Student: Which surface does this nanobody cover on its target, a PqqD family chaperone of lasso peptide biosynthesis from Paenibacillaceae?
Target: MTKQTIVLEDTVCQGKGNLVSSMDGEKVLMNIGNGKYYNLGEIGGRIWDLIEAPTPVSQLIDGLMEEYEVKRSTCEEHVFNFLQTMLTERLLEVQSTVNL
Starting nanobody: QVQLQESGGGLVQAGGSLRLSCAASGSTSSIEVTGWYRQAPGKEREFVAGILRSGILLYADSVKGRFTISRDNAKNTVYLQMNSLKPEDTAVYYCAVALLTPYPYSINDPDSYDYWGQGTQVTVSS

The two are predicted to dock like this:
């Protein structure tokens, strides 16, 4: 319950209970539980698609770097910030590598 | 850095139509979403409709099929066409914009919006 920081070794997956709409590369989620609409943007929408199944964060970053021309450090920063906000909004499932 | 000017409110009979306008000025190239909210007396401000930079349109369930949001980028103006108006649509209508904001952000949370218009009254008589 108290996972607060996502790290490279974590495995992430789409949170349940969201309806998805896409247009022109942007993706919007409607969370059925809280009634909020979230704009994920273009890259965030792609992240969402890549984590339909449980995916290690490191693998997610590798996949994005194949699609976008960015430095790895920049990609990691953006991915961690995005995933952290998703976790805070309860839109993300996280499996920690730590034995709990 | 963004000013919003609403217009088009007024008094109308139930079943009638109004078109609201929200003209934006200032640093408008940074606008990520424009939303319409409304507030009836004694109620909290509620989301009505929104238009994203991409052109995605969003509507509250209570207005779907009756209201249409649209945008004229040349005029930096967003419109809310309100048809089949009901007395329960009576409220002060506000436009609001969110600028450059980290993804993800909530479109129907008033806290996501940086600048608000002064509001325009819509009154629907029965």
């Amino acid at each position: 319950m108290t996972k607060q920081t996502i790290v490279l070794e974590d495995t992430v997956c789409q949170g349940k209970g969201n309806l998805v709409s896409s247009m022109d590369g942007e993706k919007v989620l409607m969370n059925i539980g809280n009634g909020k609409y979230y704009n994920l943007g273009e890259i965030g929408g792609r992240i969402w698609d890549l984590i339909e199944a449980p995916t290690p964060v490191s693998q997610l970053i590798d996949g994005l770097m194949e699609e976008y021309e960015v430095k790895r450090s920049t990609c990691e920063e953006h991915v961690f910030n995005f995933l952290q906000t998703m976790l805070t909004e309860r839109l993300l499932e996280v499996q920690s590598t730590v034995n709990l | 850095q963004v000013q919003l000017q609403e217009s088009g409110g007024g008094l109308v009979q139930a079943g009638g139509s109004l078109r609201l306008s929200c003209a934006a000025s200032g640093s408008t190239s940074s606008i990520e979403v424009t939303g319409w909210y409304r507030q009836a007396p004694g109620k909290e401000r509620e989301f009505v409709a929104g238009i994203l930079r991409s052109g995605i349109l969003l509507y509250a369930d209570s207005v779907k099929g009756r209201f249409t949001i649209s945008r004229d980028n040349a005029k930096n103006t967003v419109y809310l066409q309100m048809n089949s108006l009901k007395p329960e649509d009576t409220a002060v209508y506000y436009c609001a914009v969110a600028l450059l904001t980290p993804y993800p952000y909530s479109i129907n949370d008033p806290d996501s919006y940086d600048y608000w218009g002064q509001g325009t009254q819509v009154t629907v008589s029965s």

Tutor: It covers a small sheet and a neighbouring helix. Binder CDR2 lies near target Met23, Glu26 and Val28, while CDR3 follows the target's Tyr37 to Asn39 strand and reaches Phe82. Numbering is sequential along each chain, with no antibody scheme. Every structure, and every gain, loss or tie, is computed rather than measured.

Student: With the start as the reference, what do the mutations S54H, Y103F and N108S do?

Tutor: The design ranks worse. Binder His54 loses serine's hydrogen bond to target Glu26, and Phe103 loses contact with target Phe82. The shorter Ser108 keeps its bond to the target's Tyr37 backbone but misses Gly35 and Lys36. Any of these losses could matter.

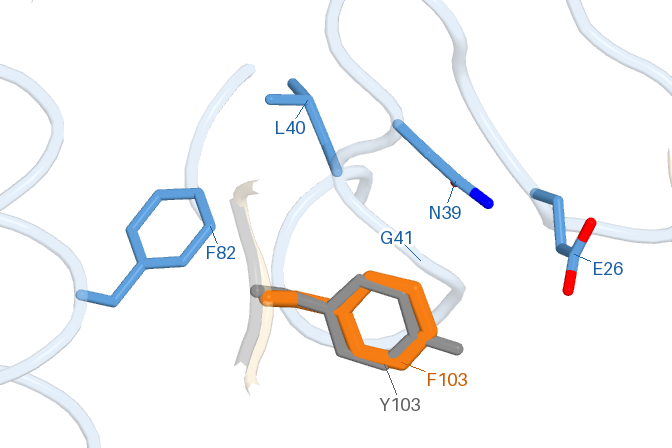
Y103F near target Asn39, Leu40, Gly41 and Phe82, with the old side chain gray, the new one orange and target residues blue. In every panel, a dashed line is a polar contact in that particular model; only those that persist from model to model count as bonds in the text.

Student: What about T101S with Y103G?

Tutor: The ranking hardly moves, so the reference stays. Binder position 101 has no lasting contact either way. Gly103 gives up most of the ring's contact with target Asn39, Leu40, Gly41 and Phe82, suggesting that the tyrosine contributes little overall.

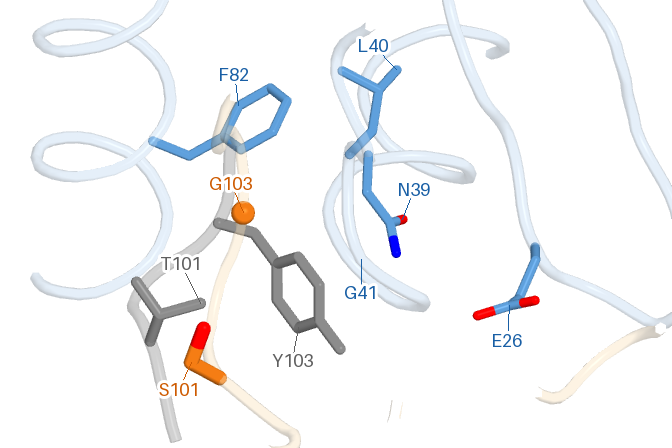
Y103G and T101S, with target Asn39, Leu40, Gly41 and Phe82.

Student: And L58V, Y103G and S106V?

Tutor: This ranks better and becomes the reference. Binder Val58 still rests against target Tyr37, and Gly103 again makes little contact. Val106 trades serine's hydrogen bond to the Tyr37 backbone for contact with target Lys36, while keeping Tyr38. Valine favors extended backbones and may suit lysine's hydrocarbon stem, though this trial doesn't isolate it.

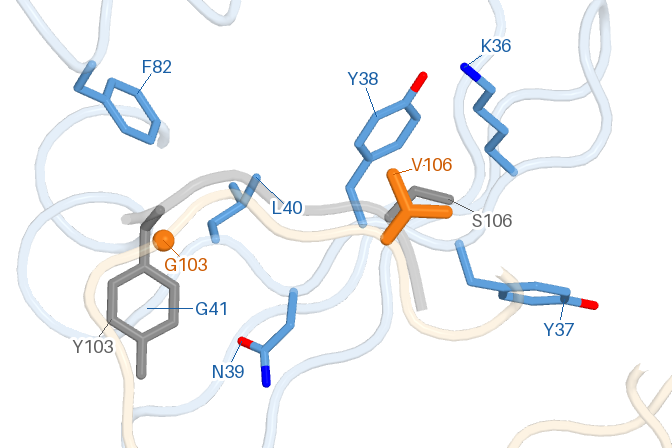
Y103G and S106V, with the target stretch from Lys36 to Gly41 and Phe82.

Student: How do V33Y, L52F and V106T fare?

Tutor: They rank far worse, and no reliable binding arrangement emerges. In the reference, binder Val33 grazes target Asn39 and Leu52 lies against Glu26, so larger rings might crowd the interface. Thr106 would bring a hydroxyl to valine's nonpolar contact. Both explanations are guesses.

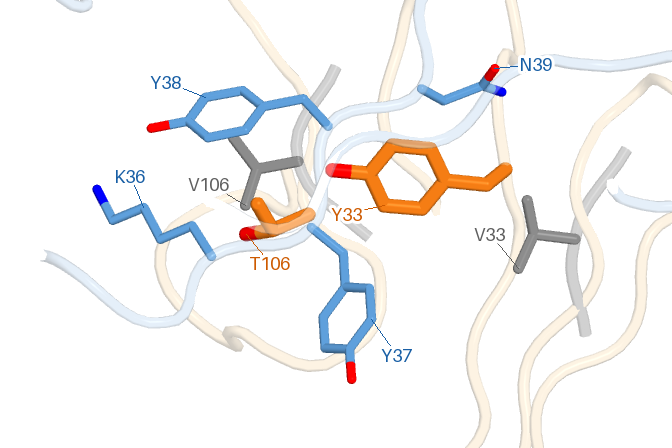
V106T and V33Y, with target Lys36, Tyr37, Tyr38 and Asn39.

Student: Suppose we take E32K, G55K, V58D and I107W.

Tutor: That also ranks far worse, with the binder's placement uncertain. Lys32 would remove a like-charge pairing with target Glu26, but Lys55 puts charge near target Met23, and Asp58 near Tyr37. Tryptophan may be too bulky where binder Ile107 nestles among target Val28, Tyr37 and Asn39.

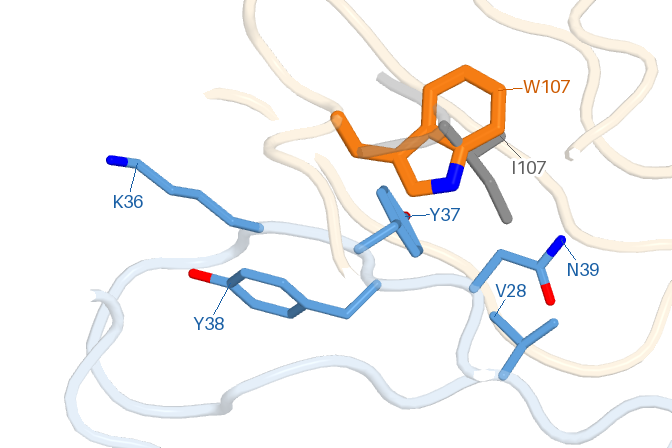
I107W, with target Val28, Tyr37 and Asn39.

Student: What happens with Y59W, P104M and Y105V?

Tutor: They tie with the reference and aren't kept. Binder Trp59 gains a backbone hydrogen bond to target Tyr37. Met104 reaches target Tyr38 and Leu91 but loses Met86. Val105 keeps the backbone pairing with target Asn39 while losing tyrosine's other contacts there. Gains and losses may cancel.

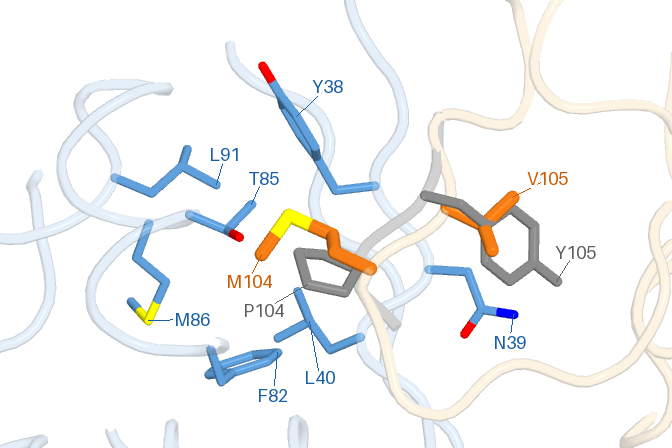
P104M and Y105V, with target Tyr38, Asn39, Leu40, Phe82, Met86 and Leu91.

Student: And E32S with V106I?

Tutor: The pair ranks better, and both mutations enter the reference. Binder Ser32 removes the negative charge near target Glu26 and hydrogen-bonds to Asn39. Ile106 meets target Lys36 and Tyr38 as valine did, with an extra carbon. Less repulsion, fuller packing or both could be responsible.

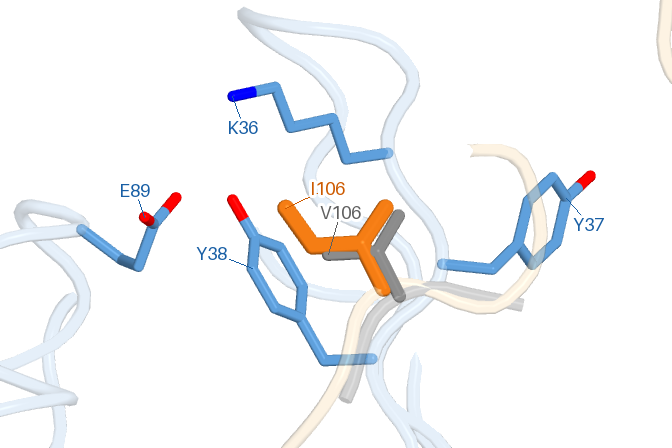
V106I, with target Lys36, Tyr37, Tyr38 and Glu89.

Student: What comes of Y59N and P102F?

Tutor: The design ranks about the same, leaving the reference as it is. Binder position 59 only brushes target Tyr37 with either residue. Phe102 reaches target Ile43 and His78, where proline had no steady partner. The contacts don't explain why this brings no gain.

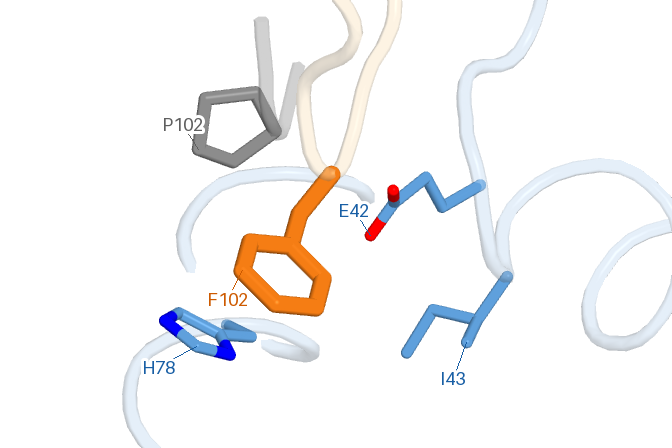
P102F, with target Glu42, Ile43 and His78.

Student: How about L52D, Y105I and I106N?

Tutor: Those rank far worse. Binder Asp52 bonds to target Asn39, but replaces leucine's packing against Glu26 and Val28 with a like charge beside Glu26. Binder Ser54 also loses its bonds to that glutamate, consistent with repulsion. Ile105 retains only the backbone pairing with target Asn39, and Asn106 lets go of Lys36.

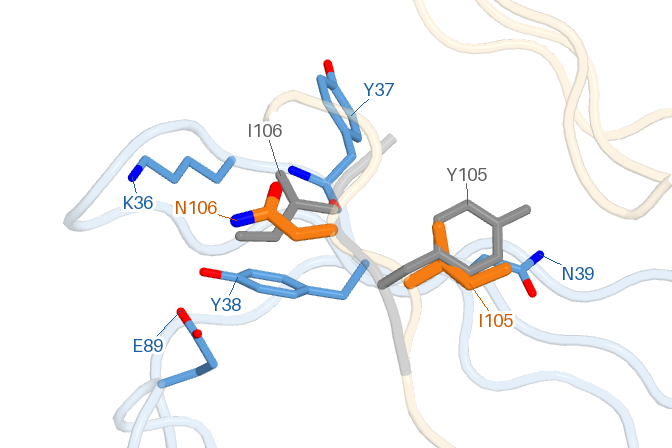
I106N and Y105I, with target Lys36, Tyr37, Tyr38 and Asn39.

Student: What do G55T, I106V and I107E give?

Tutor: A design that ranks far worse and cannot be placed with confidence. Binder Val106 was tolerated earlier, so suspicion falls on the others. Glu107 would bury a charge against target Val28 and Tyr37, a plausible cost. Thr55 adds bulk near target Met23, with unknown effect.

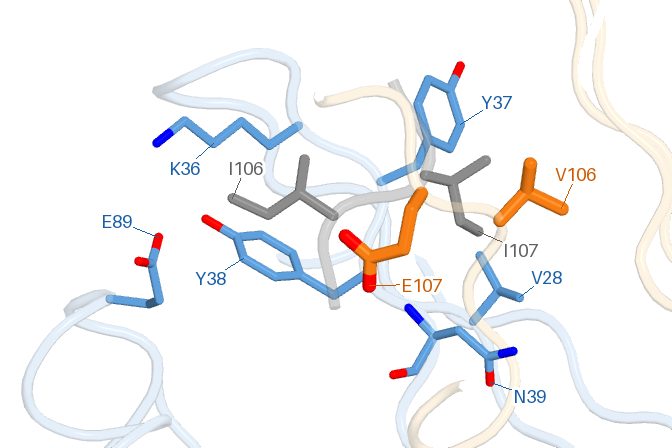
I107E and I106V laid onto the reference pose, with target Val28 and Lys36 to Asn39.

Student: And I106S, I107V, S112A and Y113L?

Tutor: Together they rank worse. Binder Ser106 regains its bond to the target's Tyr37 backbone but loses Lys36. Val107 stays paired with Tyr37 but no longer packs against target Val28 or Asn39. Binder positions 112 and 113 remain without steady contacts, so the thinner packing seems the likelier cause.

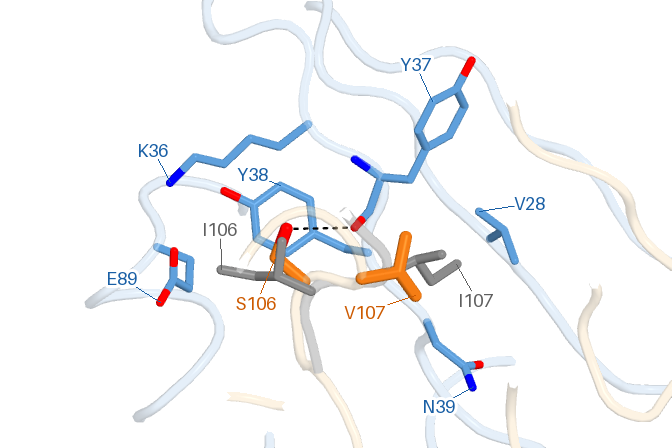
I106S and I107V, with target Val28 and Lys36 to Asn39.

Student: What about R53N and S54K?

Tutor: Neither better nor worse, and they aren't adopted. Binder Asn53 gains a backbone hydrogen bond to target Glu26, which arginine only skimmed. Lys54 loses serine's side-chain bond to Glu26 and shifts from target Met23 to Asp24. Positive charge beside these acids brings no evident net benefit in this pair.

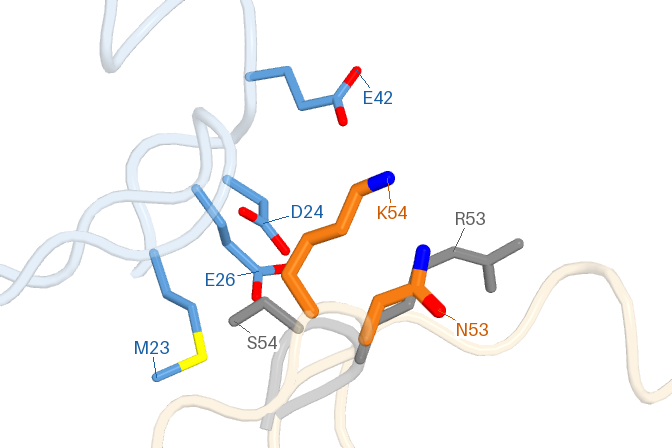
S54K and R53N, with target Met23, Asp24 and Glu26.

Student: Where do G55L, I107S and N108D land?

Tutor: They rank far worse, without a trustworthy model of the complex. Leu55 adds bulk near target Met23, and Ser107 would strip away nonpolar contact with Val28 and Tyr37. Asp108 lacks the amide hydrogens that asparagine can donate, which could break the bonds to the target's Gly35 and Tyr37 backbone.

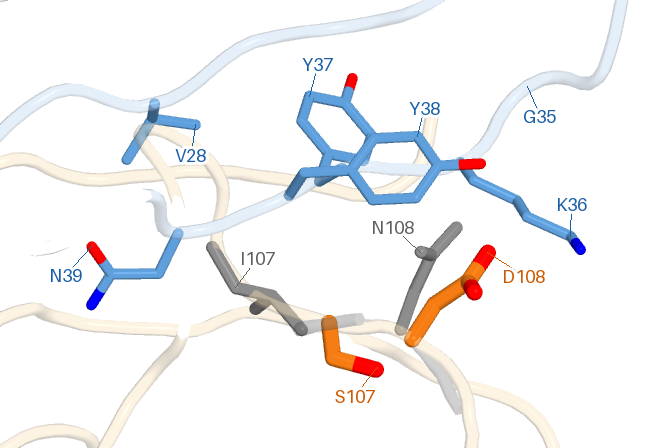
I107S and N108D laid onto the reference pose, with target Val28, Gly35, Lys36 and Tyr37.

Student: And Y59N and P102F with T101S added?

Tutor: The ranking stays level, so the reference stands. Binder Asn59 makes a backbone bond to target Tyr37, Ser101 pairs backbones with Glu42, and Phe102 meets Glu42, Ile43 and His78. Binder Asn108 slips off target Lys36. Extra contacts alone evidently don't ensure improvement.

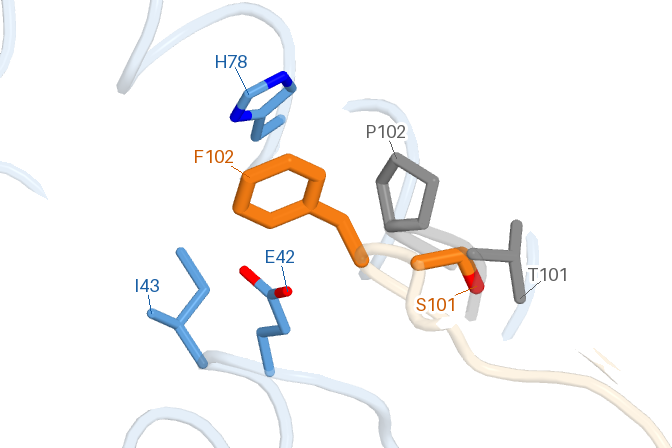
P102F and T101S, with target Glu42, Ile43 and His78.

Student: How do S30I, P104V, I106A and I107V compare?

Tutor: This set ranks far worse. Binder position 30 has no steady partner before or after, and Val104 keeps proline's contacts while adding target Tyr38. Ala106 loses target Lys36, and Val107 loses Val28. Shrinking both isoleucines probably costs packing again, and removing proline may loosen the loop.

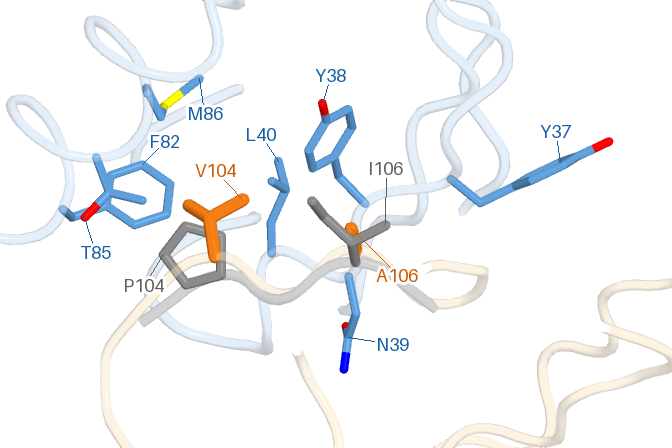
P104V and I106A, with target Tyr38, Leu40, Phe82 and Thr85.

Student: What about L52T, G55I, P102F and G103M?

Tutor: The combination ranks better and becomes the reference. Binder Thr52 exchanges leucine's packing for a hydrogen bond to target Glu26, which Ile55 only brushes. Phe102 meets target Glu42, Ile43 and His78, and Met103 reaches Asn81 and Phe82 on the helix, beyond glycine's range. Binder Ser32 loses its bond to target Asn39. Phe102 featured in two ties, so it may need these partners, but no mutation earns sole credit. Evidently position 55 can accept some bulk.

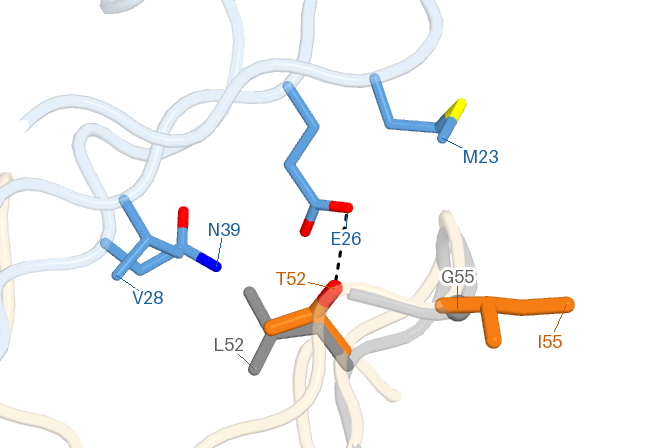
L52T and G55I, with target Met23, Glu26, Val28 and Asn39.

Student: Which design is best overall?

Tutor: That one, which ranks far better than the start and has a confidently predicted interface. It carries E32S, L52T, G55I, L58V, P102F, Y103M and S106I.
Final nanobody: QVQLQESGGGLVQAGGSLRLSCAASGSTSSISVTGWYRQAPGKEREFVAGITRSIILVYADSVKGRFTISRDNAKNTVYLQMNSLKPEDTAVYYCAVALLTFMPYIINDPDSYDYWGQGTQVTVSS

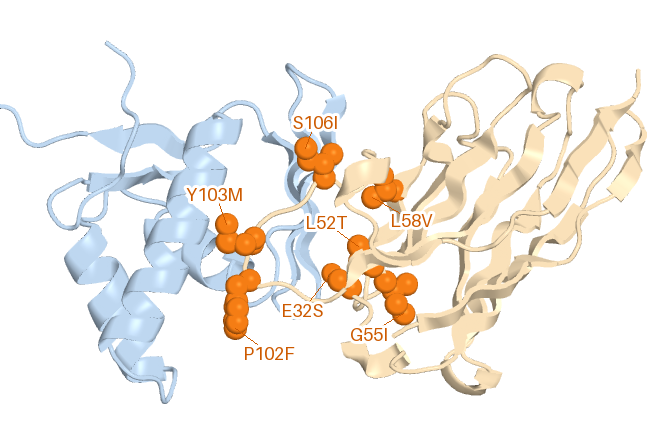
The final complex, with the target pale blue, the binder pale orange and side chains that differ from the start as orange spheres.

Student: So what does this target want from a binder?

Tutor: The predictions favor a CDR3 that pairs with the target's strand, backbone to backbone: binder Tyr105 with Asn39, and Ile107 with Tyr37. Binder Asn108 adds bonds to the Gly35 and Tyr37 backbone. Branched nonpolar side chains suit binder position 106, against target Lys36 and Tyr38, and 107, against Val28 and Tyr37. Every design replacing Ile107 ranks worse, though always with other mutations present.

Toward the helix, they favor binder Pro104 against target Leu40, Phe82, Thr85 and Met86, with Phe102 and Met103 as possible extensions. In CDR2, they favor small hydroxyl side chains at 52 and 54 for target Glu26, and nonpolar ones at 56, against Met23 and Val28, and 58, against Tyr37. They argue against acidic residues near target Glu26, small or polar residues at binder 106, and shrinking, enlarging or charging binder 107.